The target is a CBS domain-containing protein from an Elusimicrobiota bacterium.

Target sequence: MICPDCAHVNIDGADNCEECNTDLSAVCAAPQGLTKKIIEGTIADLQPRDAITVDPRQSIPDVIKLMREKKTGCILVVENGDVSGIMTERDLLFGVAGVKDPEDADMMALMHPDPVCLKEDDPVSFAFHHMSVGGFRHIPILRQSGTLGMISARDLLSYLSPPK

Starting nanobody, numbered sequentially along the chain: QVQLQESGGGLVQAGGSLRLSCAVSGITFSTYAFYWYRQAPGKQRELVAIIFVDGIRMYADSAKGRFTISRDNTKNTVYLQMDNLKPEDTAVYYCNAWRGTGDYWGQGTQVTVSS

Folding the sequences together gives this model.
């Protein structure tokens, strides 16, 4: 079994980690069902989709149209190759509610800057952590191909649902 | 044999600039994403910047606006241009190449920023 604190591999049934002395007695219980999927799964199992990117100079109505065409609730704002931020349909909705004309909404002001990026080989539990702590429902993913992908809280919930 | 060799570190005054290089051999460079990480003494290693296969870049909050990651596929080299350096940027900087099963690290280069 693997120590949750230092990642040292201990024999099954060990009371304490031989490297860092962490109490392992609670870890000896085999995870079941939903907990097992979270602990043992990787982000690749969530099947990240291509990230949809927009330039901050694009109009908000055009961005909304693109999101509908691509059937995505989230986009990355990319300026001259740099990811500037992440923006959801909810962010756009709040932004336009604050102005008379949707074209007056400022994408750079509405976006959440500096999104965290995870790797496809990271545990699913990392996705849970970053969504919980950061409050984001979407996370950019470095896919095994080296390209930029995206996962959502909906992707995570679908992964955790029982198969039909 | 895969090798990542960082260079360009050193001592610099606050407000100054450095350019780190990471020379890469033993992999198909153009198919890998690259990271710069840093680790100050007594702190956890932290992400600084990512450059994807297609050239899209992401930065940590601490680096945004001051640091620029780039790659040159003809020279098999990744760069980190660091401007307006601060004492809190003092750390060992590591280059990392990643593509699914391939996860390769350099030995690191020291950057020290004096006030």
């Amino acid at each position: 079994m693997i120590c949750p604190d230092c990642a040292h591999v201990n024999i099954d049934g060990a009371d304490n980690c031989e490297e860092c002395n962490t109490d392992l007695s609670a870890v000896c219980a085999a995870p079941q069902g939903l907990t097992k999927k979270i602990i043992e799964g990787t982000i690749a199992d969530l099947q990240p989709r291509d990230a949809i990117t927009v330039d901050p100079r694009q109009s908000i109505p055009d961005v909304i149209k693109l999101m509908r065409e691509k059937k995505t609730g989230c986009i990355l704002v990319v300026e001259n190759g740099d990811v500037s931020g992440i923006m959801t349909e909810r962010d756009l909705l709040f932004g336009v509610a604050g102005v008379k004309d949707p074209e007056d909404a400022d994408m750079m002001a509405l976006m959440h800057p500096d999104p965290v990026c995870l790797k496809e080989d990271d545990p699913v539990s990392f996705a849970f952590h970053h969504m919980s702590v950061g409050g984001f429902r979407h996370i950019p993913i470095l896919r095994q191909s080296g390209t930029l992908g995206m996962i959502s809280a909906r992707d995570l919930l679908s992964y955790l649902s029982p198969p039909k | 044999q895969v090798q990542l060799q960082e260079s360009g570190g050193g001592l610099v005054q606050a407000g100054g600039s450095l350019r780190l290089s990471c020379a890469v051999s033993g992999i198909t460079f153009s198919t890998y994403a690259f990271y710069w990480y840093r680790q100050a003494p007594g702190k956890q290693r932290e992400l600084v910047a990512i450059i994807f296969v297609d050239g899209i870049r992401m930065y940590a909050d601490s680096a945004k606006g001051r640091f620029t990651i780039s790659r040159d596929n003809t020279k098999n080299t990744v760069y980190l241009q660091m401007d307006n350096l601060k004492p809190e940027d003092t750390a060992v900087y590591y280059c990392n190449a990643w593509r699914g099963t391939g996860d390769y690290w350099g030995q690191g280069t020291q950057v020290t920023v004096s006030s």

All structures and effects on binding described here are computed, not measured.

## Design 1: F52I/R57S

In the binder's CDR2, F52 rests against target L142, T147 and L148. Binder R57 forms a salt bridge with target D82 and hydrogen bonds to the backbone of N80, G81 and V83. What does F52I/R57S do?

Result: Predicted affinity falls sharply, and no reliable complex emerges. Serine cannot form the salt bridge and isoleucine offers less surface than phenylalanine, so either could be responsible. The starting nanobody remains the parent.

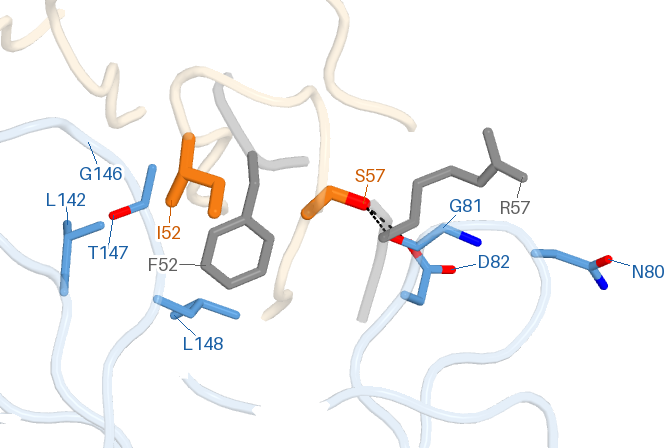
F52I/R57S near target D82, L142 and L148, with old side chains gray, new ones orange and target residues blue. Here and below, any dashes link polar atoms that lie close in one sampled model; the text follows the consensus of the predictions, so the two can differ.

## Design 2: V53I/I56V

Also in CDR2, V53 touches target G146 and shares a backbone hydrogen bond with it, while I56 contacts target L148. Does V53I/I56V help or hurt?

Result: The predicted effect is strongly negative, with no dependable pose, and the pair is dropped. Extra bulk may crowd G146, or the shorter valine may fill its space less well.

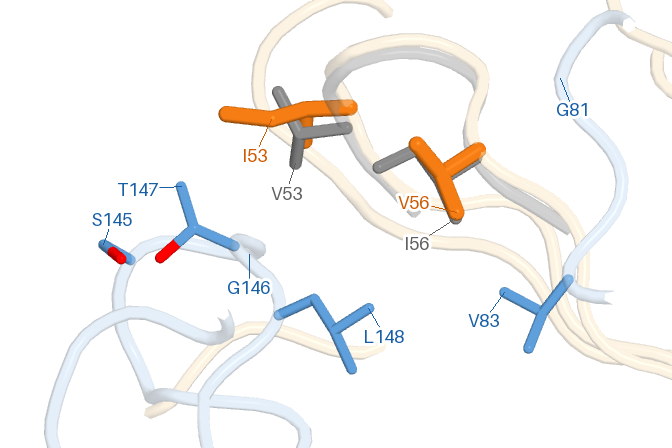
V53I/I56V near target G146, T147 and L148.

## Design 3: Y35F/R57Y

Y35, in CDR1, lies against target K119 and L142, and binder R57 pairs with target D82. How does Y35F/R57Y compare with the parent?

Result: It is predicted to bind far worse, cannot be placed with confidence and is discarded. Losing the charge opposite D82 is a plausible cause, though the missing hydroxyl at 35 may also matter.

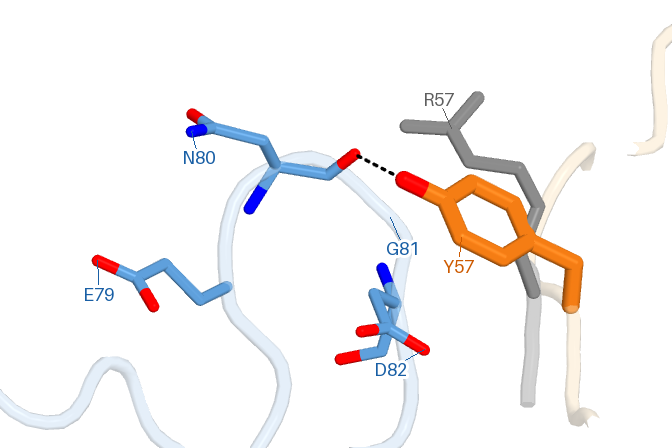
R57Y beside target N80, G81 and D82.

## Design 4: M58S/W98I

M58, in CDR2, covers target V83, P115 and C117. W98, in CDR3, contacts target K119, D121 and L142 through Q144, and hydrogen-bonds to D121. What follows from M58S/W98I?

Result: The pair is predicted to diminish binding greatly, leaving the pose uncertain and the parent unchanged. Both replacements shrink a side chain that spans several target residues, which probably costs packing.

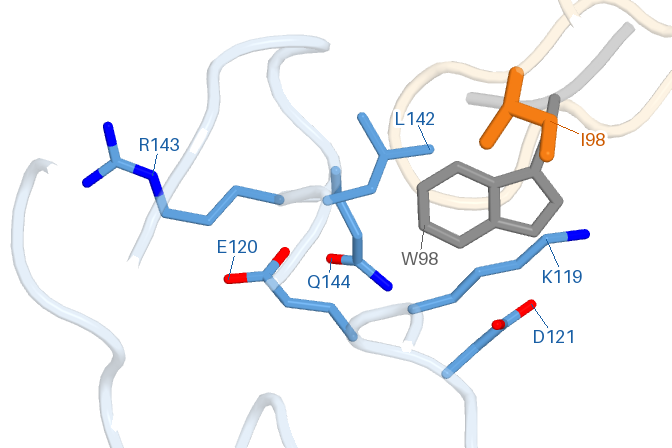
W98I near target K119, D121, L142 and Q144.

## Design 5: R57Y/G100Y

Binder R57 reaches target D82, whereas G100, in CDR3, only grazes target D121 and Q144. What happens with R57Y/G100Y?

Result: Predicted affinity falls steeply, no trustworthy pose is found, and neither replacement is kept. The lost charge is again a suspect, but a ring in place of glycine could also restrict the loop.

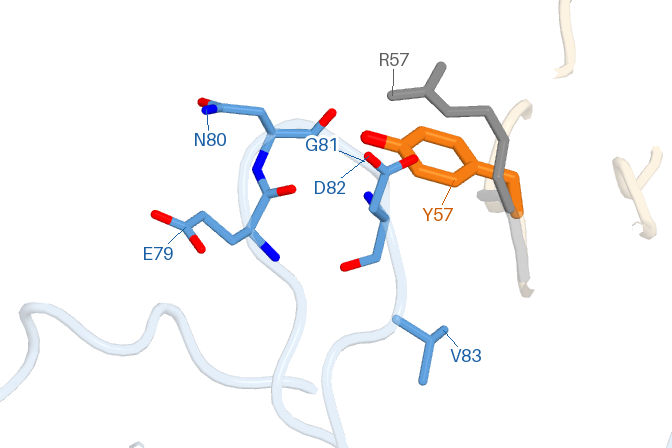
R57Y, laid onto the earlier pose, near target N80, G81 and D82.

## Design 6: I56T

The binder's I56 meets target L148. What is the effect of I56T alone?

Result: This design is predicted to bind far worse, lacks a convincing pose and is set aside. Threonine is branched like isoleucine but smaller and polar, which may suit neither the neighboring leucine nor the packing of CDR2 itself.

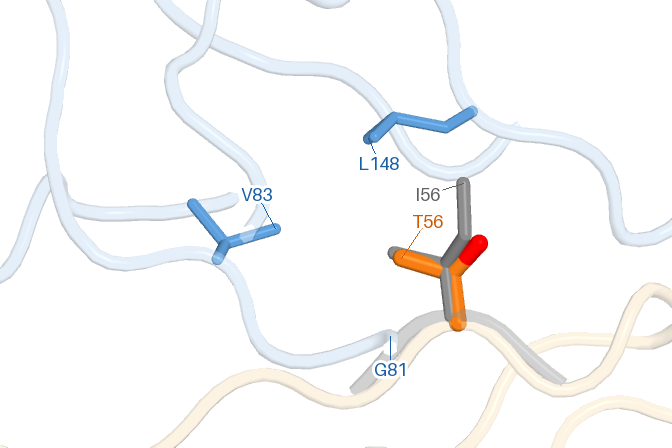
I56T, laid onto the earlier pose, near target V83 and L148.

## Design 7: I50Y/G55Q

In CDR2, I50 sits against target C117, and G55 makes only glancing contact with target G81. How does I50Y/G55Q fare?

Result: The predicted effect is heavily negative, with no settled binding mode, so the parent stands. Tyrosine may be too large beside C117, or the turn may need glycine's backbone freedom.

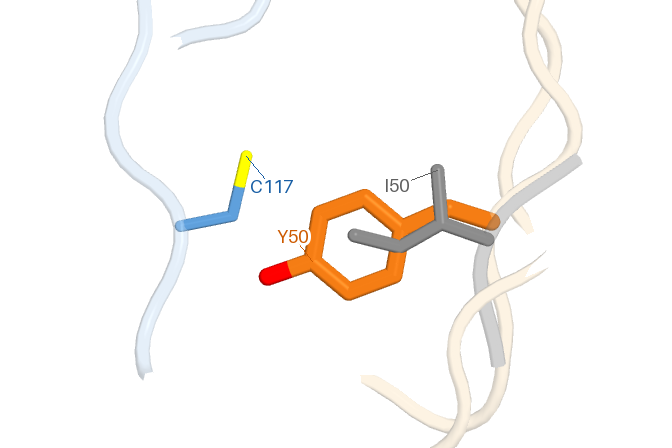
I50Y beside target C117.

## Design 8: T31N/R57Q

T31, in CDR1, just brushes target S145, while binder R57 bonds to the target's N80–V83 stretch. What does T31N/R57Q bring?

Result: Predicted affinity falls a long way, the complex is poorly defined, and the pair is dropped. Glutamine can donate hydrogen bonds but has no charge for D82. That seems the likelier cause, although T31N is not tested separately.

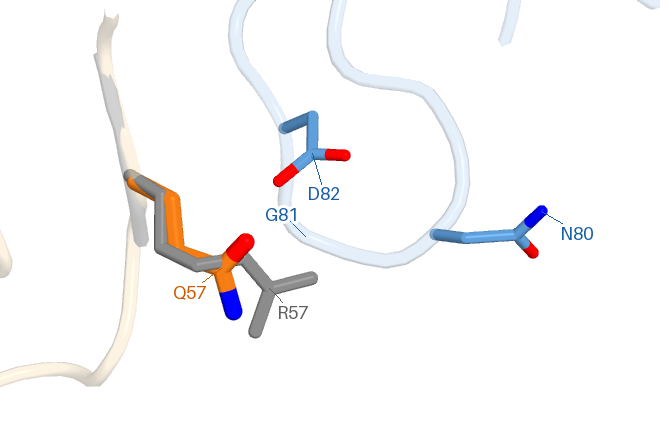
R57Q, laid onto the earlier pose, near target N80, G81 and D82.

## Design 9: I56G/G100R

Binder I56 contacts target L148, and binder G100 lies at the fringe of target D121 and Q144. Is I56G/G100R better or worse than the parent?

Result: It is predicted to bind much worse, gives no reliable pose and is not kept. Removing the side chain at 56 fits the pattern of I56T, though arginine at 100 could share the blame.

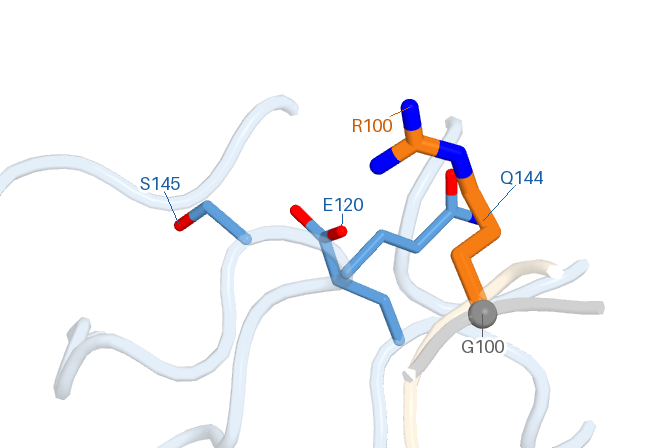
G100R, laid onto the earlier pose, near target E120, Q144 and S145.

## Design 10: F52L

The ring of binder F52 spans target L142, T147 and L148. What does F52L do on its own?

Result: Predicted affinity rises, and this design becomes the parent. L52 retains only the L148 contact, and binder I50 trades target C117 for L142. Binder A33 loses target L142, and binder I56 loses L148. Leucine may let the hydrophobic patch settle differently, but the contacts do not explain the gain.

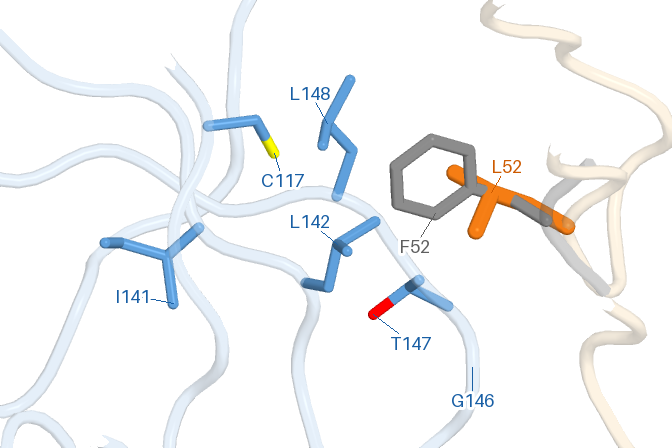
F52L near target L142, T147 and L148.

## Design 11: N96Q

In the new parent, N96 of CDR3 lightly touches target K119. What comes of N96Q, which lengthens it by one carbon?

Result: The replacement is predicted to diminish binding severely and is dropped. Q96 still only skims K119, and binder L52 gains a contact with target L142. Neither accounts for the loss.

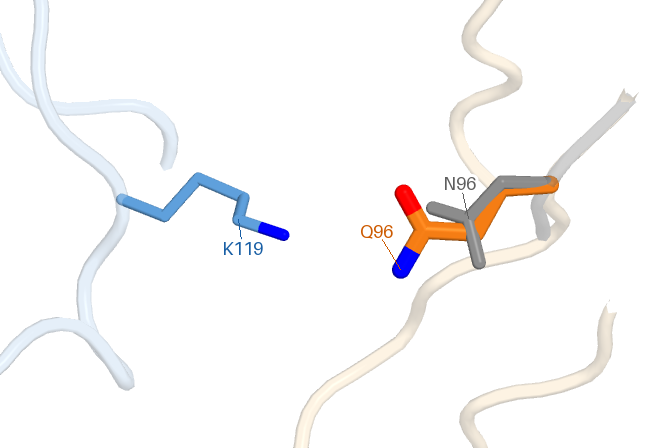
N96Q beside target K119, with the old binder laid onto the new pose.

## Design 12: W98Y

Binder W98 lies across target K119, D121 and L142 through Q144, with a hydrogen bond to D121. How does W98Y affect this parent?

Result: Predicted affinity falls sharply, and with no credible pose the F52L design stays the parent. Tyrosine is also aromatic and can donate a hydrogen bond, but its different size and reach may fit poorly with this parent's other residues.

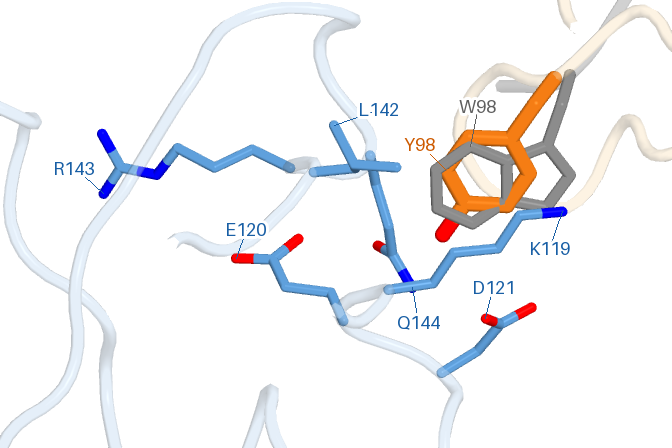
W98Y near target K119, D121, L142 and Q144.

## Design 13: Y35E/L52F

In the parent, binder Y35 touches target L142, and binder L52 touches target L148. What happens with Y35E/L52F, which returns position 52 to its starting residue?

Result: The pair is predicted to boost binding and gives the next parent. E35 forms a salt bridge with target K119, and F52 again covers target L142, T147 and L148. Binder A33 gains target L142 and G146, while binder I50 moves from L142 back to C117. This design differs from the start only by Y35E, so glutamate improves on tyrosine, probably through the charge pair.

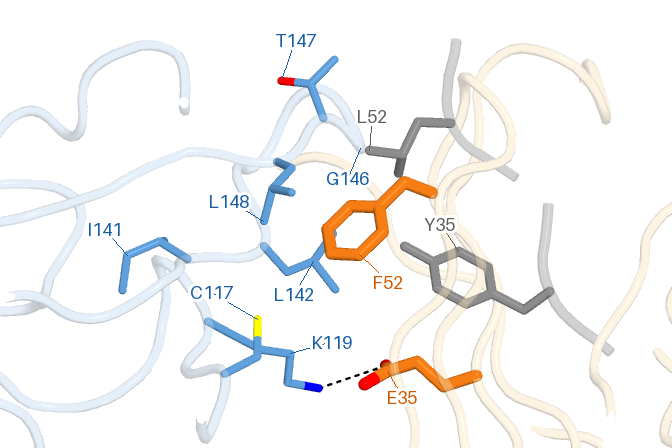
Y35E/L52F near target K119, L142, T147 and L148.

## Design 14: R57Q

Binder R57 still has its salt bridge to target D82 and its hydrogen bonds to the nearby backbone. What does R57Q alone do to the Y35E parent?

Result: The predicted effect is strongly negative, the pose becomes uncertain, and arginine stays. This isolates position 57 and suggests that a neutral amide cannot match arginine's charge and reach.

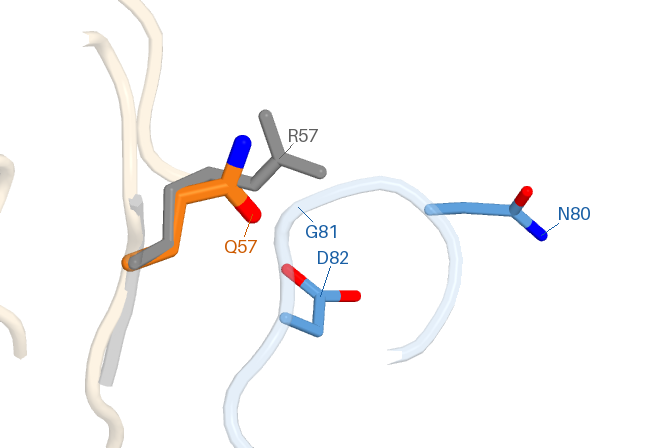
R57Q, laid onto the earlier pose, beside target N80, G81 and D82.

## Design 15: Y59K/W98Y

Y59, in CDR2, now only grazes target D82. Binder W98 rests on target K119, D121 and L142, without its earlier hydrogen bond. How does Y59K/W98Y fare?

Result: It is predicted to bind better and becomes the parent. Y98 keeps those contacts, adds target Q144 and hydrogen-bonds to D121. K59 remains at the edge of D82, though its charge could attract that acid from a distance. Since W98Y was harmful in design 12, its effect seems to depend on residues 35, 52 or 59, and neither replacement can take sole credit.

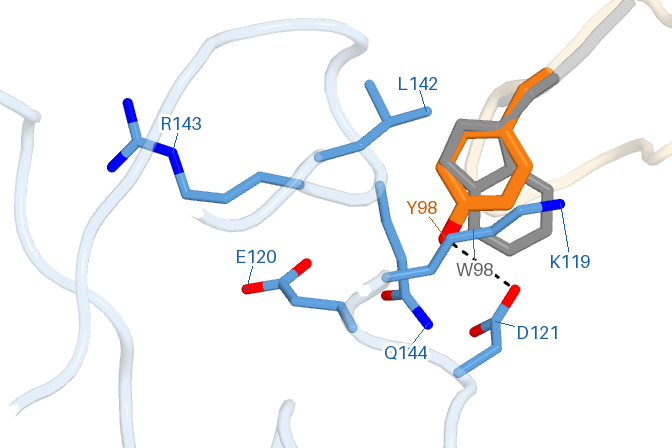
W98Y near target K119, D121, L142 and Q144.

## Design 16: E35A/Y98F

Binder E35 pairs with target K119 and touches L142. Binder Y98 hydrogen-bonds to target D121 and contacts K119, L142 and Q144. What is the effect of E35A/Y98F?

Result: Predicted affinity falls, and the parent is retained. A35 makes no lasting target contact, while F98 keeps the packing and adds target R143 but cannot bond to D121. Binder N96 takes over a hydrogen bond to K119 from framework Y37, which now simply touches it, and binder I56 loses target L148. The lost salt bridge and D121 bond probably explain the decline, in unknown shares.

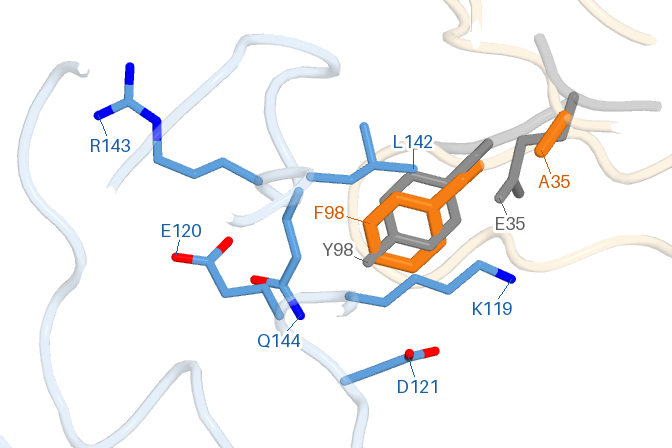
E35A/Y98F near target K119, D121 and L142.

## What the target wants

The best design is design 15, which carries Y35E/Y59K/W98Y. It has a confidently modelled interface and is predicted to bind far better than the start.

Final sequence: QVQLQESGGGLVQAGGSLRLSCAVSGITFSTYAFEWYRQAPGKQRELVAIIFVDGIRMKADSAKGRFTISRDNTKNTVYLQMDNLKPEDTAVYYCNAYRGTGDYWGQGTQVTVSS

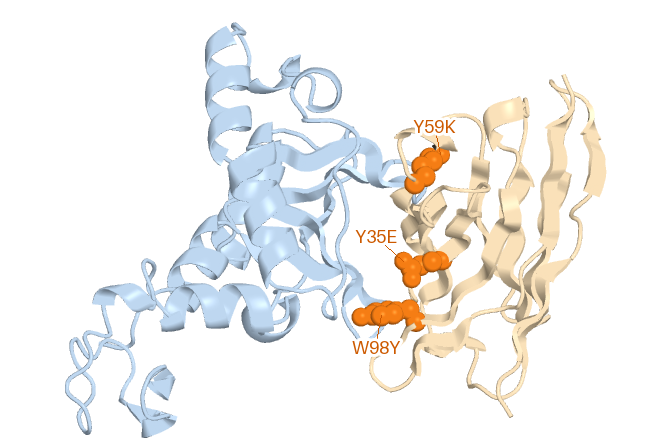
The final complex, with the target pale blue, the binder pale orange and side chains that differ from the start as orange spheres.

The predictions favor charged and polar partners around a hydrophobic center. The best-supported choices are arginine at binder position 57 for target D82 and glutamate at 35 for target K119. Tyrosine at 98, bonded to target D121, is favored in the company of E35, F52 and K59. The final model also pairs binder K64 with target D114, an untested contact.

In the center, the predictions favor hydrophobic side chains: phenylalanine or leucine at binder 52 and isoleucine at 56 for target L148, with I50 and M58 over target C117. Backbone hydrogen bonds from binder V53, R57 and G100 to target G146, G81/V83 and Q144, respectively, complete the modelled fit.

They argue against removing the charge at binder 57, putting a small polar residue at 56, or lengthening N96 to glutamine. Bulkier residues at 50, 53, 55 and 100 and serine at 58 also appear in designs predicted to bind far worse, but only in pairs, so those warnings are less certain.